The target is Cyclophilin TM1367-like domain-containing protein, from Lachnospiraceae.

Target sequence: MEYITVDTGGKKVYIEKDQIETILTRPEVWPVPEAEDNILGLSVYGNELVVFYREGTVEEAPCGIIIRAGERLLGIGAQSLGEENVDREELEGIIPGVWERKID

Starting minibinder sequence: MSERVRRKLREYGGVIELGDDLQANREVILAHASSPEQARLIRKFLRVHRELMKLVDRESEDEEEIMRLLEELGRTLRQIIRQQLRDPAASQ

Modelled complex:
């Protein structure tokens, strides 16, 4: 299956194309003090609050991707984006709609 | 105001700015809340933000109340984040 790949500053994550709501350049994300390390911050998209995830070491995202996970939108800060064909069996879920390669 | 409070206000500058934006768009943001619980948390955040800004704008000497409201502001946002992530089906 073909996935959109997200380079997050030392980690690569995979997103199914049909889950993508939009791709943003330099999304406005407000950091939240003492949030968990995997939280980049909060943003507003389409009059809805969107949590942006940080995977890897992305501190300020030159781009971002918003996915639809059930009734909610989730954001992912990214250094860069790409595409890759990967068997789903090689992936495991990190959060709803976001995958990474299995270790080993 | 003391250096301790000024430093905390700088640390929370982004949160305060977000609060300003949400206050300006209160009705729309609440209308698009994903659940009654999210709406409740957003209302709490906006209430705390308003109280904090009253003290900041009048240069209140009650530094402990300013610090308490800043901590509550951050805590409420963290609750919003946790609530927002809870309802989508999670992978194991």
């Amino acid at each position: 299956m073909e996935y959109i790949t997200v380079d997050t500053g030392g980690k690569k994550v995979y997103i199914e194309k049909d889950q993508i709501e939009t791709i943003l350049t330099r999304p406005e994300v407000w950091p939240v003090p003492e949030a968990e390390d995997n939280i980049l911050g909060l943003s507003v998209y389409g009059n809805e609050l969107v949590v942006f995830y940080r995977e890897g070491t992305v501190e300020e995202a030159p781009c971002g991707i918003i996915i639809r996970a059930g009734e909610r939108l989730l954001g992912i800060g990214a250094q860069s984006l790409g595409e890759e064909n990967v068997d789903r069996e090689e992936l495991e879920g990190i959060i709803p709609g976001v995958w990474e390669r299995k270790i080993d | 105001m003391s250096e301790r409070v000024r430093r905390k206000l700088r640390e929370y500058g982004g949160v305060i700015e977000l609060g300003d934006d949400l206050q300006a768009n209160r009705e729309v943001i609440l209308a698009h809340a994903s659940s009654p619980e999210q709406a409740r948390l957003i209302r709490k955040f906006l209430r705390v933000h308003r109280e904090l800004m009253k003290l900041v704008d009048r240069e209140s000497e009650d530094e402990e109340e300013i610090m308490r409201l800043l901590e509550e502001l951050g805590r409420t946002l963290r609750q919003i984040i946790r609530q927002q992530l809870r309802d989508p089906a999670a992978s194991q």

All structures and binding effects here are computed rather than measured, so they may be mistaken.

## G74R in helix 3

Incorporating G74R is predicted to reduce affinity. The binder's glycine only grazes target V32, while arginine reaches target E34 and forms a salt bridge. But binder R78 loses its own contact and salt bridge with E34, plus its hydrogen bond to the backbone of target P33. The newcomer seems to displace a better-placed neighbor, and G74 stays.

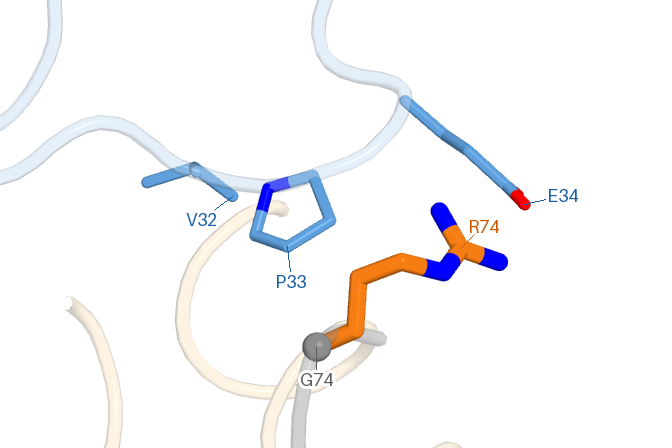
G74R beside target V32, P33 and E34, with the old residue in gray, the new one in orange and the target's residues in blue. In every panel, a dashed line is a polar contact in that particular model; the description keeps to bonds found in a majority of the models.

## H32E in helix 1

When it comes to H32E, predicted binding stays about where it was. The histidine rests against target N47; glutamate gives that up and sits near the like charge of target E48. Both changes sound unfavorable, so the contacts don't explain the tolerance. The swap is not kept.

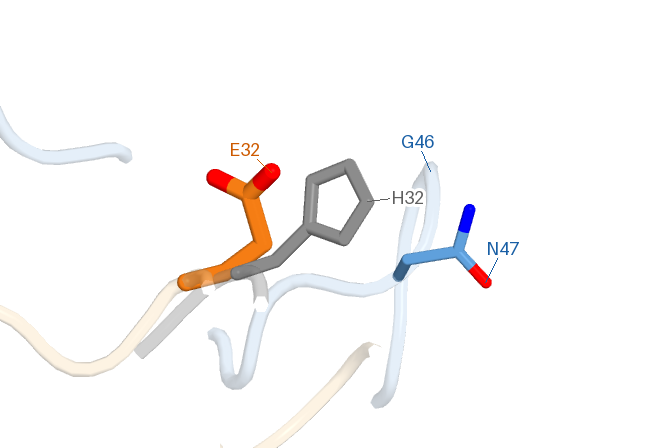
H32E with target G46 and N47.

## G14M in helix 1

Following G14M, the binder is expected to bind more weakly. Glycine scarcely meets target W30, whereas methionine lies against both W30 and P31. Meanwhile, binder L18 loses contact with target L42. A bulky side chain here may disturb how the helix sits, so the starting design remains the best so far.

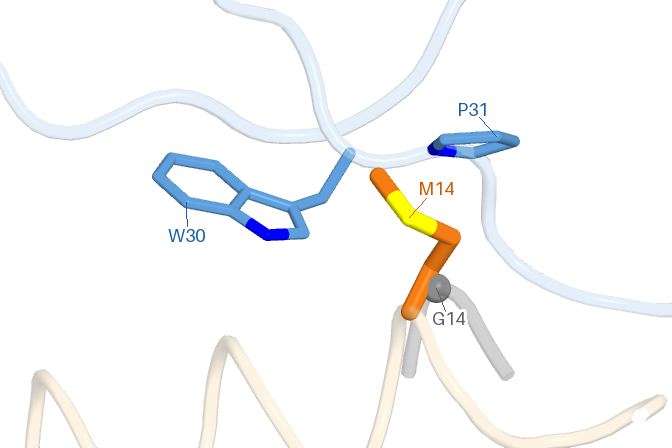
G14M with target W30 and P31.

## G14L in helix 1

Mutant G14L shows diminished binding in the prediction. Leucine also turns a faint touch on target W30 into contact with W30 and P31, this time with no loss elsewhere. The contacts alone don't explain the drop, but both mutants suggest that this position has little use for bulk. Glycine stays.

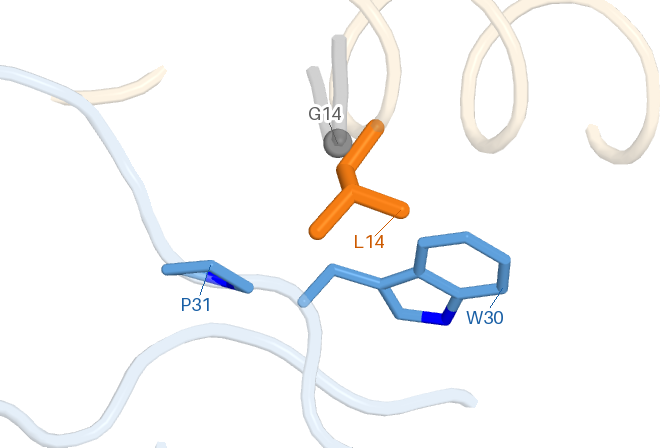
G14L with target W30 and P31.

## L18V in helix 1

Incorporating L18V lowers the computed affinity. Leucine spans target W30 and L42, while the shorter valine reaches only W30. Elsewhere, binder I29 picks up target E48 and binder H32 lets go of target N47. Leucine's length probably matters for covering this hydrophobic patch, and it is retained.

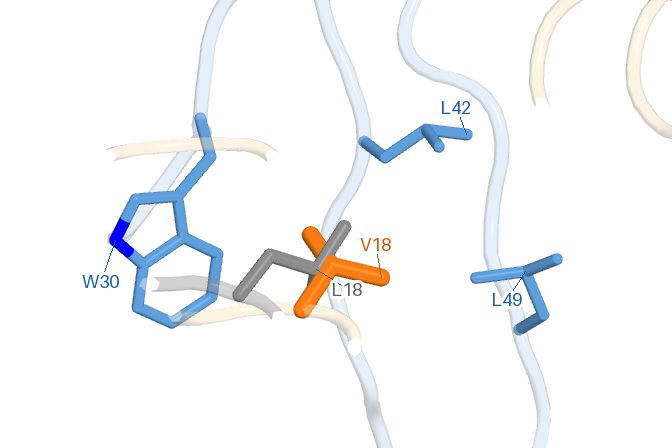
L18V among target W30, L42 and L49.

## Y12K in helix 1

With Y12K, predicted binding gets far worse. The tyrosine lies against target P33, a familiar pairing of an aromatic ring with proline. The lysine mutant cannot be placed reliably on the target, so its contacts are unknown. A flexible, charged chain is presumably a poor substitute for the ring, and Y12 stays.

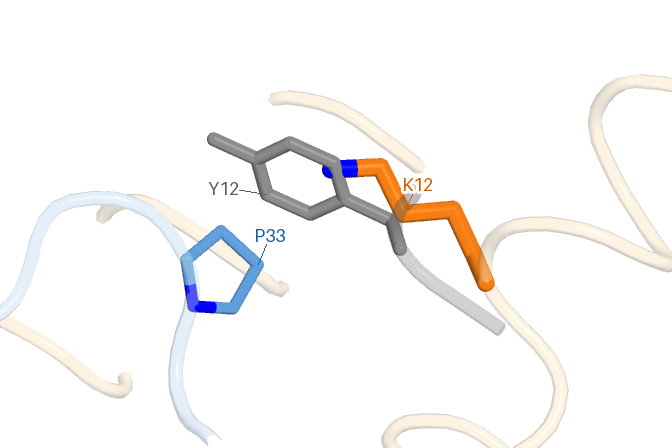
Y12K with target P33.

## S34D in a loop

Following S34D, the binder is predicted to bind about as strongly as before. Serine has no consistent partner here, while aspartate meets target R72 and forms a salt bridge. The attraction may only repay the cost of pulling water away from the charges. The swap is not carried forward.

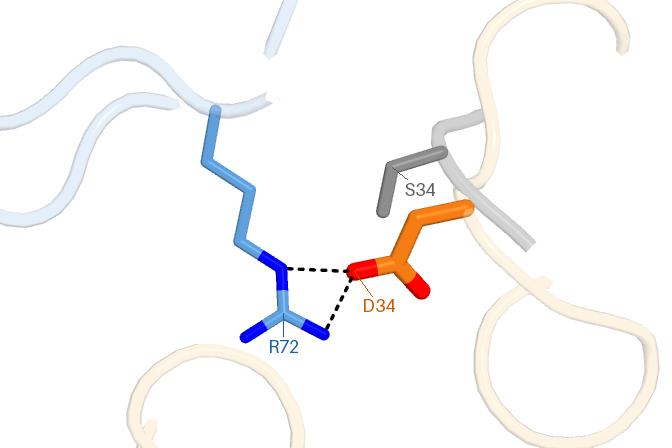
S34D with target R72.

## L22Y in helix 1

Mutant L22Y has greatly diminished binding in the model. Leucine makes a hydrophobic contact with target L49, but with tyrosine no dependable arrangement of the complex emerges. The larger, stiffer ring may not fit, though there are no new contacts to check that against. L22 stays.

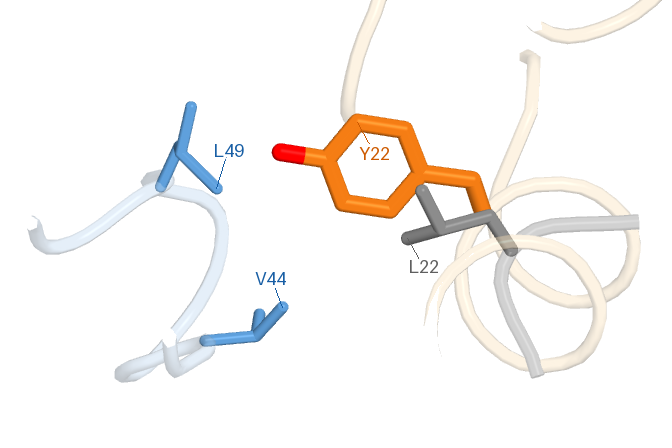
L22Y with target V44 and L49.

## L85Y in helix 3

Incorporating L85Y leaves predicted affinity essentially unaltered. Tyrosine keeps leucine's contacts with target V51 and Y53, adds target L74 and hydrogen-bonds to the backbone of target L73. The extra interactions bring no clear benefit, suggesting that leucine already supplies what matters here. The starting design is still the best so far.

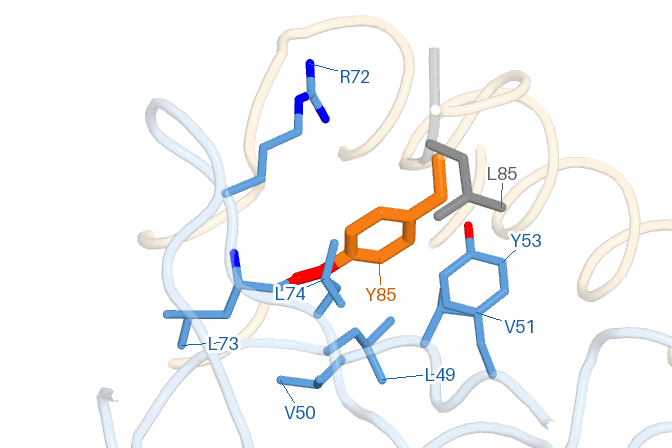
L85Y among target residues including V51, Y53, L73 and L74.

## D21Y in helix 1

When it comes to D21Y, predicted binding gets better. Aspartate only brushes target V44, whereas tyrosine settles against both W30 and V44. The gain could come from removing a negative charge beside a hydrophobic patch, and this mutant cannot tell us whether the ring itself helps. D21Y becomes part of the best design so far.

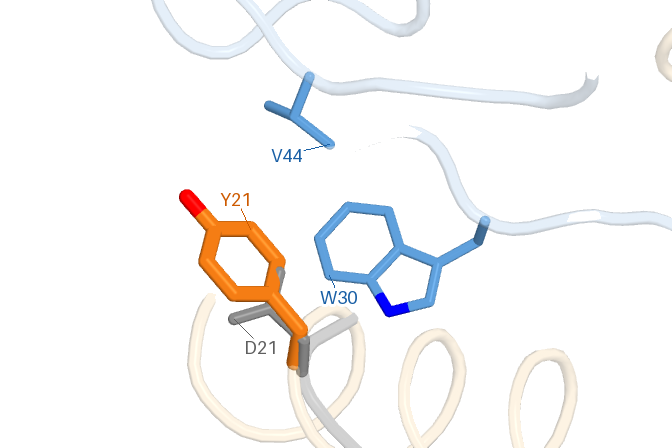
D21Y with target W30 and V44.

## P88V in helix 3

Following P88V, added on top of D21Y, the binder is expected to bind more strongly. Proline hardly reaches target R72, while valine rests against it. Binder S34 now also contacts R72 and makes a backbone hydrogen bond to it, as binder Q84 loses its own. Further away, binder I29 gains target V44.

Replacing proline may let the helix sit more comfortably while supplying a branched side chain for the nonpolar stem of R72. The best design so far is now D21Y+P88V.

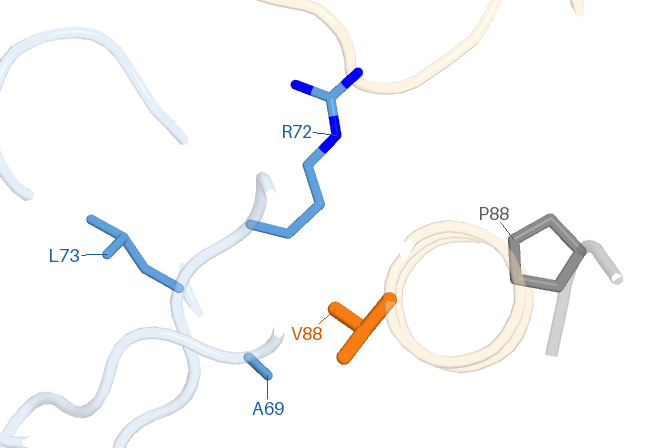
P88V near target A69, R72 and L73, with the old binder laid onto the new pose.

## Y21S in helix 1

Mutant Y21S roughly preserves the predicted binding. Serine gives up tyrosine's contacts with target W30 and V44 without finding a steady partner, and binder I29 also loses V44. Since a small neutral residue does about as well as the ring, the earlier gain likely owes more to removing aspartate than to aromatic contact. Y21 remains in the design.

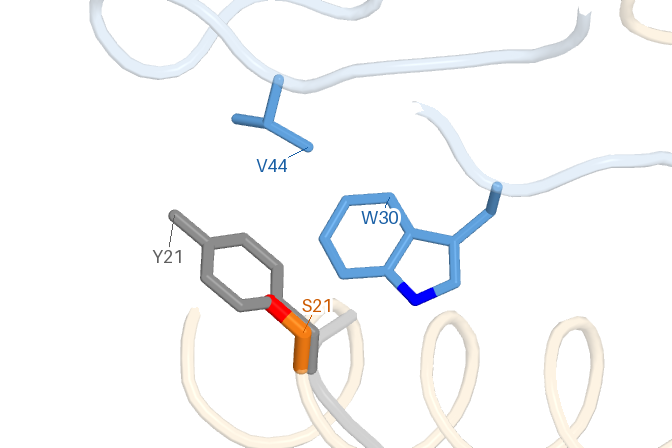
Y21S with target W30 and V44.

## V88I in helix 3

Incorporating V88I is not expected to alter affinity appreciably. Isoleucine keeps valine's contact with target R72 and extends to target L74, but binder I29 loses target V44 and binder Q92 loses target A69. These changes may cancel out. Either branched residue seems to suit the site, and valine stays.

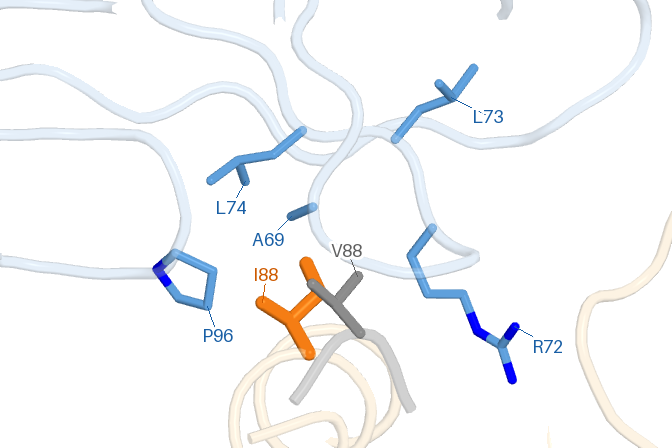
V88I among target A69, R72, L73, L74 and P96.

## L77A in helix 3

With L77A, computed binding to the target gets better. Leucine touches target V32 and L42, while alanine keeps only V32. Around it, binder V15 gains target V32 and binder Q84 comes to rest against target L49, although binder R78 loses its salt bridge with target E34.

The smaller side chain plausibly lets its neighbors settle closer to the target. The best design so far becomes D21Y+L77A+P88V.

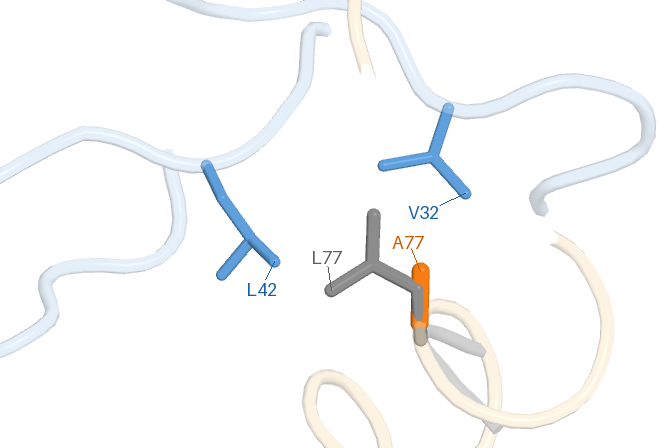
L77A with target V32 and L42.

## E11D in helix 1

Following E11D, modelled binding is about as strong as before. Glutamate and aspartate both just skim target P33. Shortening a side chain at the rim while keeping its charge apparently changes little, and E11 is retained.

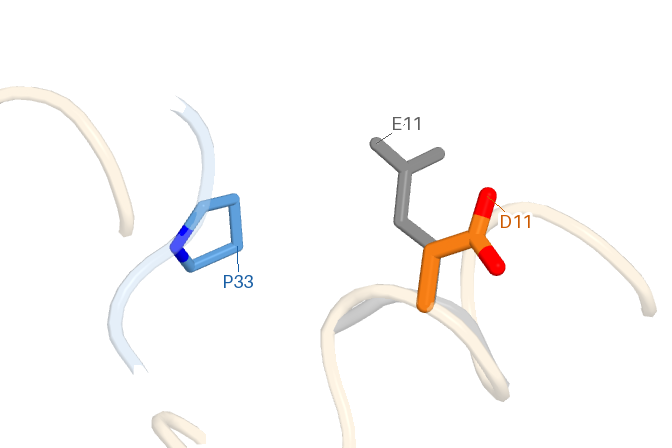
E11D with target P33.

## I80Q in helix 3

Mutant I80Q leaves predicted binding largely preserved. Both side chains make only glancing contact with target L42 and L49, which may be why a polar residue is tolerated. Binder R78 regains its salt bridge with target E34, while binder I42 loses target L49. The swap is not kept.

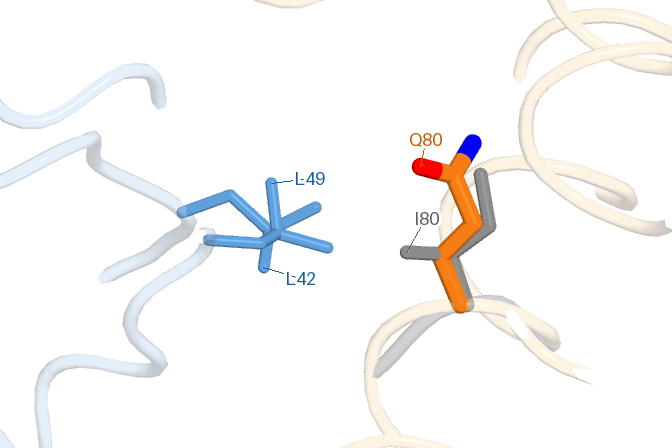
I80Q with target L42 and L49.

## The best design overall

The best of the series is D21Y+L77A+P88V. It is predicted to bind far better than the starting design, with a confidently modelled interface.

Final sequence: MSERVRRKLREYGGVIELGDYLQANREVILAHASSPEQARLIRKFLRVHRELMKLVDRESEDEEEIMRLLEELGRTARQIIRQQLRDVAASQ

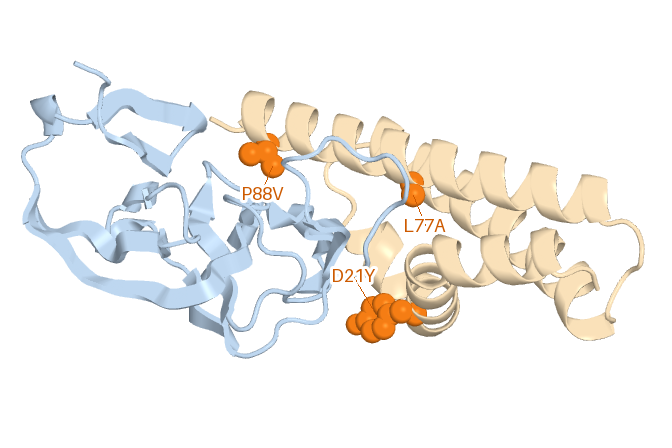
The whole final complex, with the target in pale blue, the binder in pale orange and the side chains changed by D21Y+L77A+P88V as orange spheres.

## What this target wants from a binder

The predictions favor a largely hydrophobic interface carried by binder helices 1 and 3. On helix 1, that means an aromatic Y12 against target P33, a leucine at 18 long enough to span target W30 and L42, and leucine over tyrosine at 22. Binder position 14 does best as glycine among the residues tried, and position 21 appears to prefer a neutral side chain, large or small.

On helix 3, the predictions favor a small alanine at 77 against target V32, and valine or isoleucine at 88 against target R72. Binder position 85 accepts leucine or tyrosine over target V51 and Y53. Binder I81 sits among target V32, I39, L42 and V51, while binder R78 and Q84 hydrogen-bond to the target backbone at P33 and L49, respectively. I81, R78 and Q84 are never swapped, so their importance is inferred from the modelled structure alone.

The binder swaps most strongly disfavored are Y12K and L22Y. The predictions also argue against bulk at 14, a shorter side chain at 18, aspartate at 21, arginine at 74, leucine at 77 and proline at 88. Extra salt bridges and hydrogen bonds offer no dependable gain; what the predictions reward is side chains sized to fit the target's hydrophobic surface.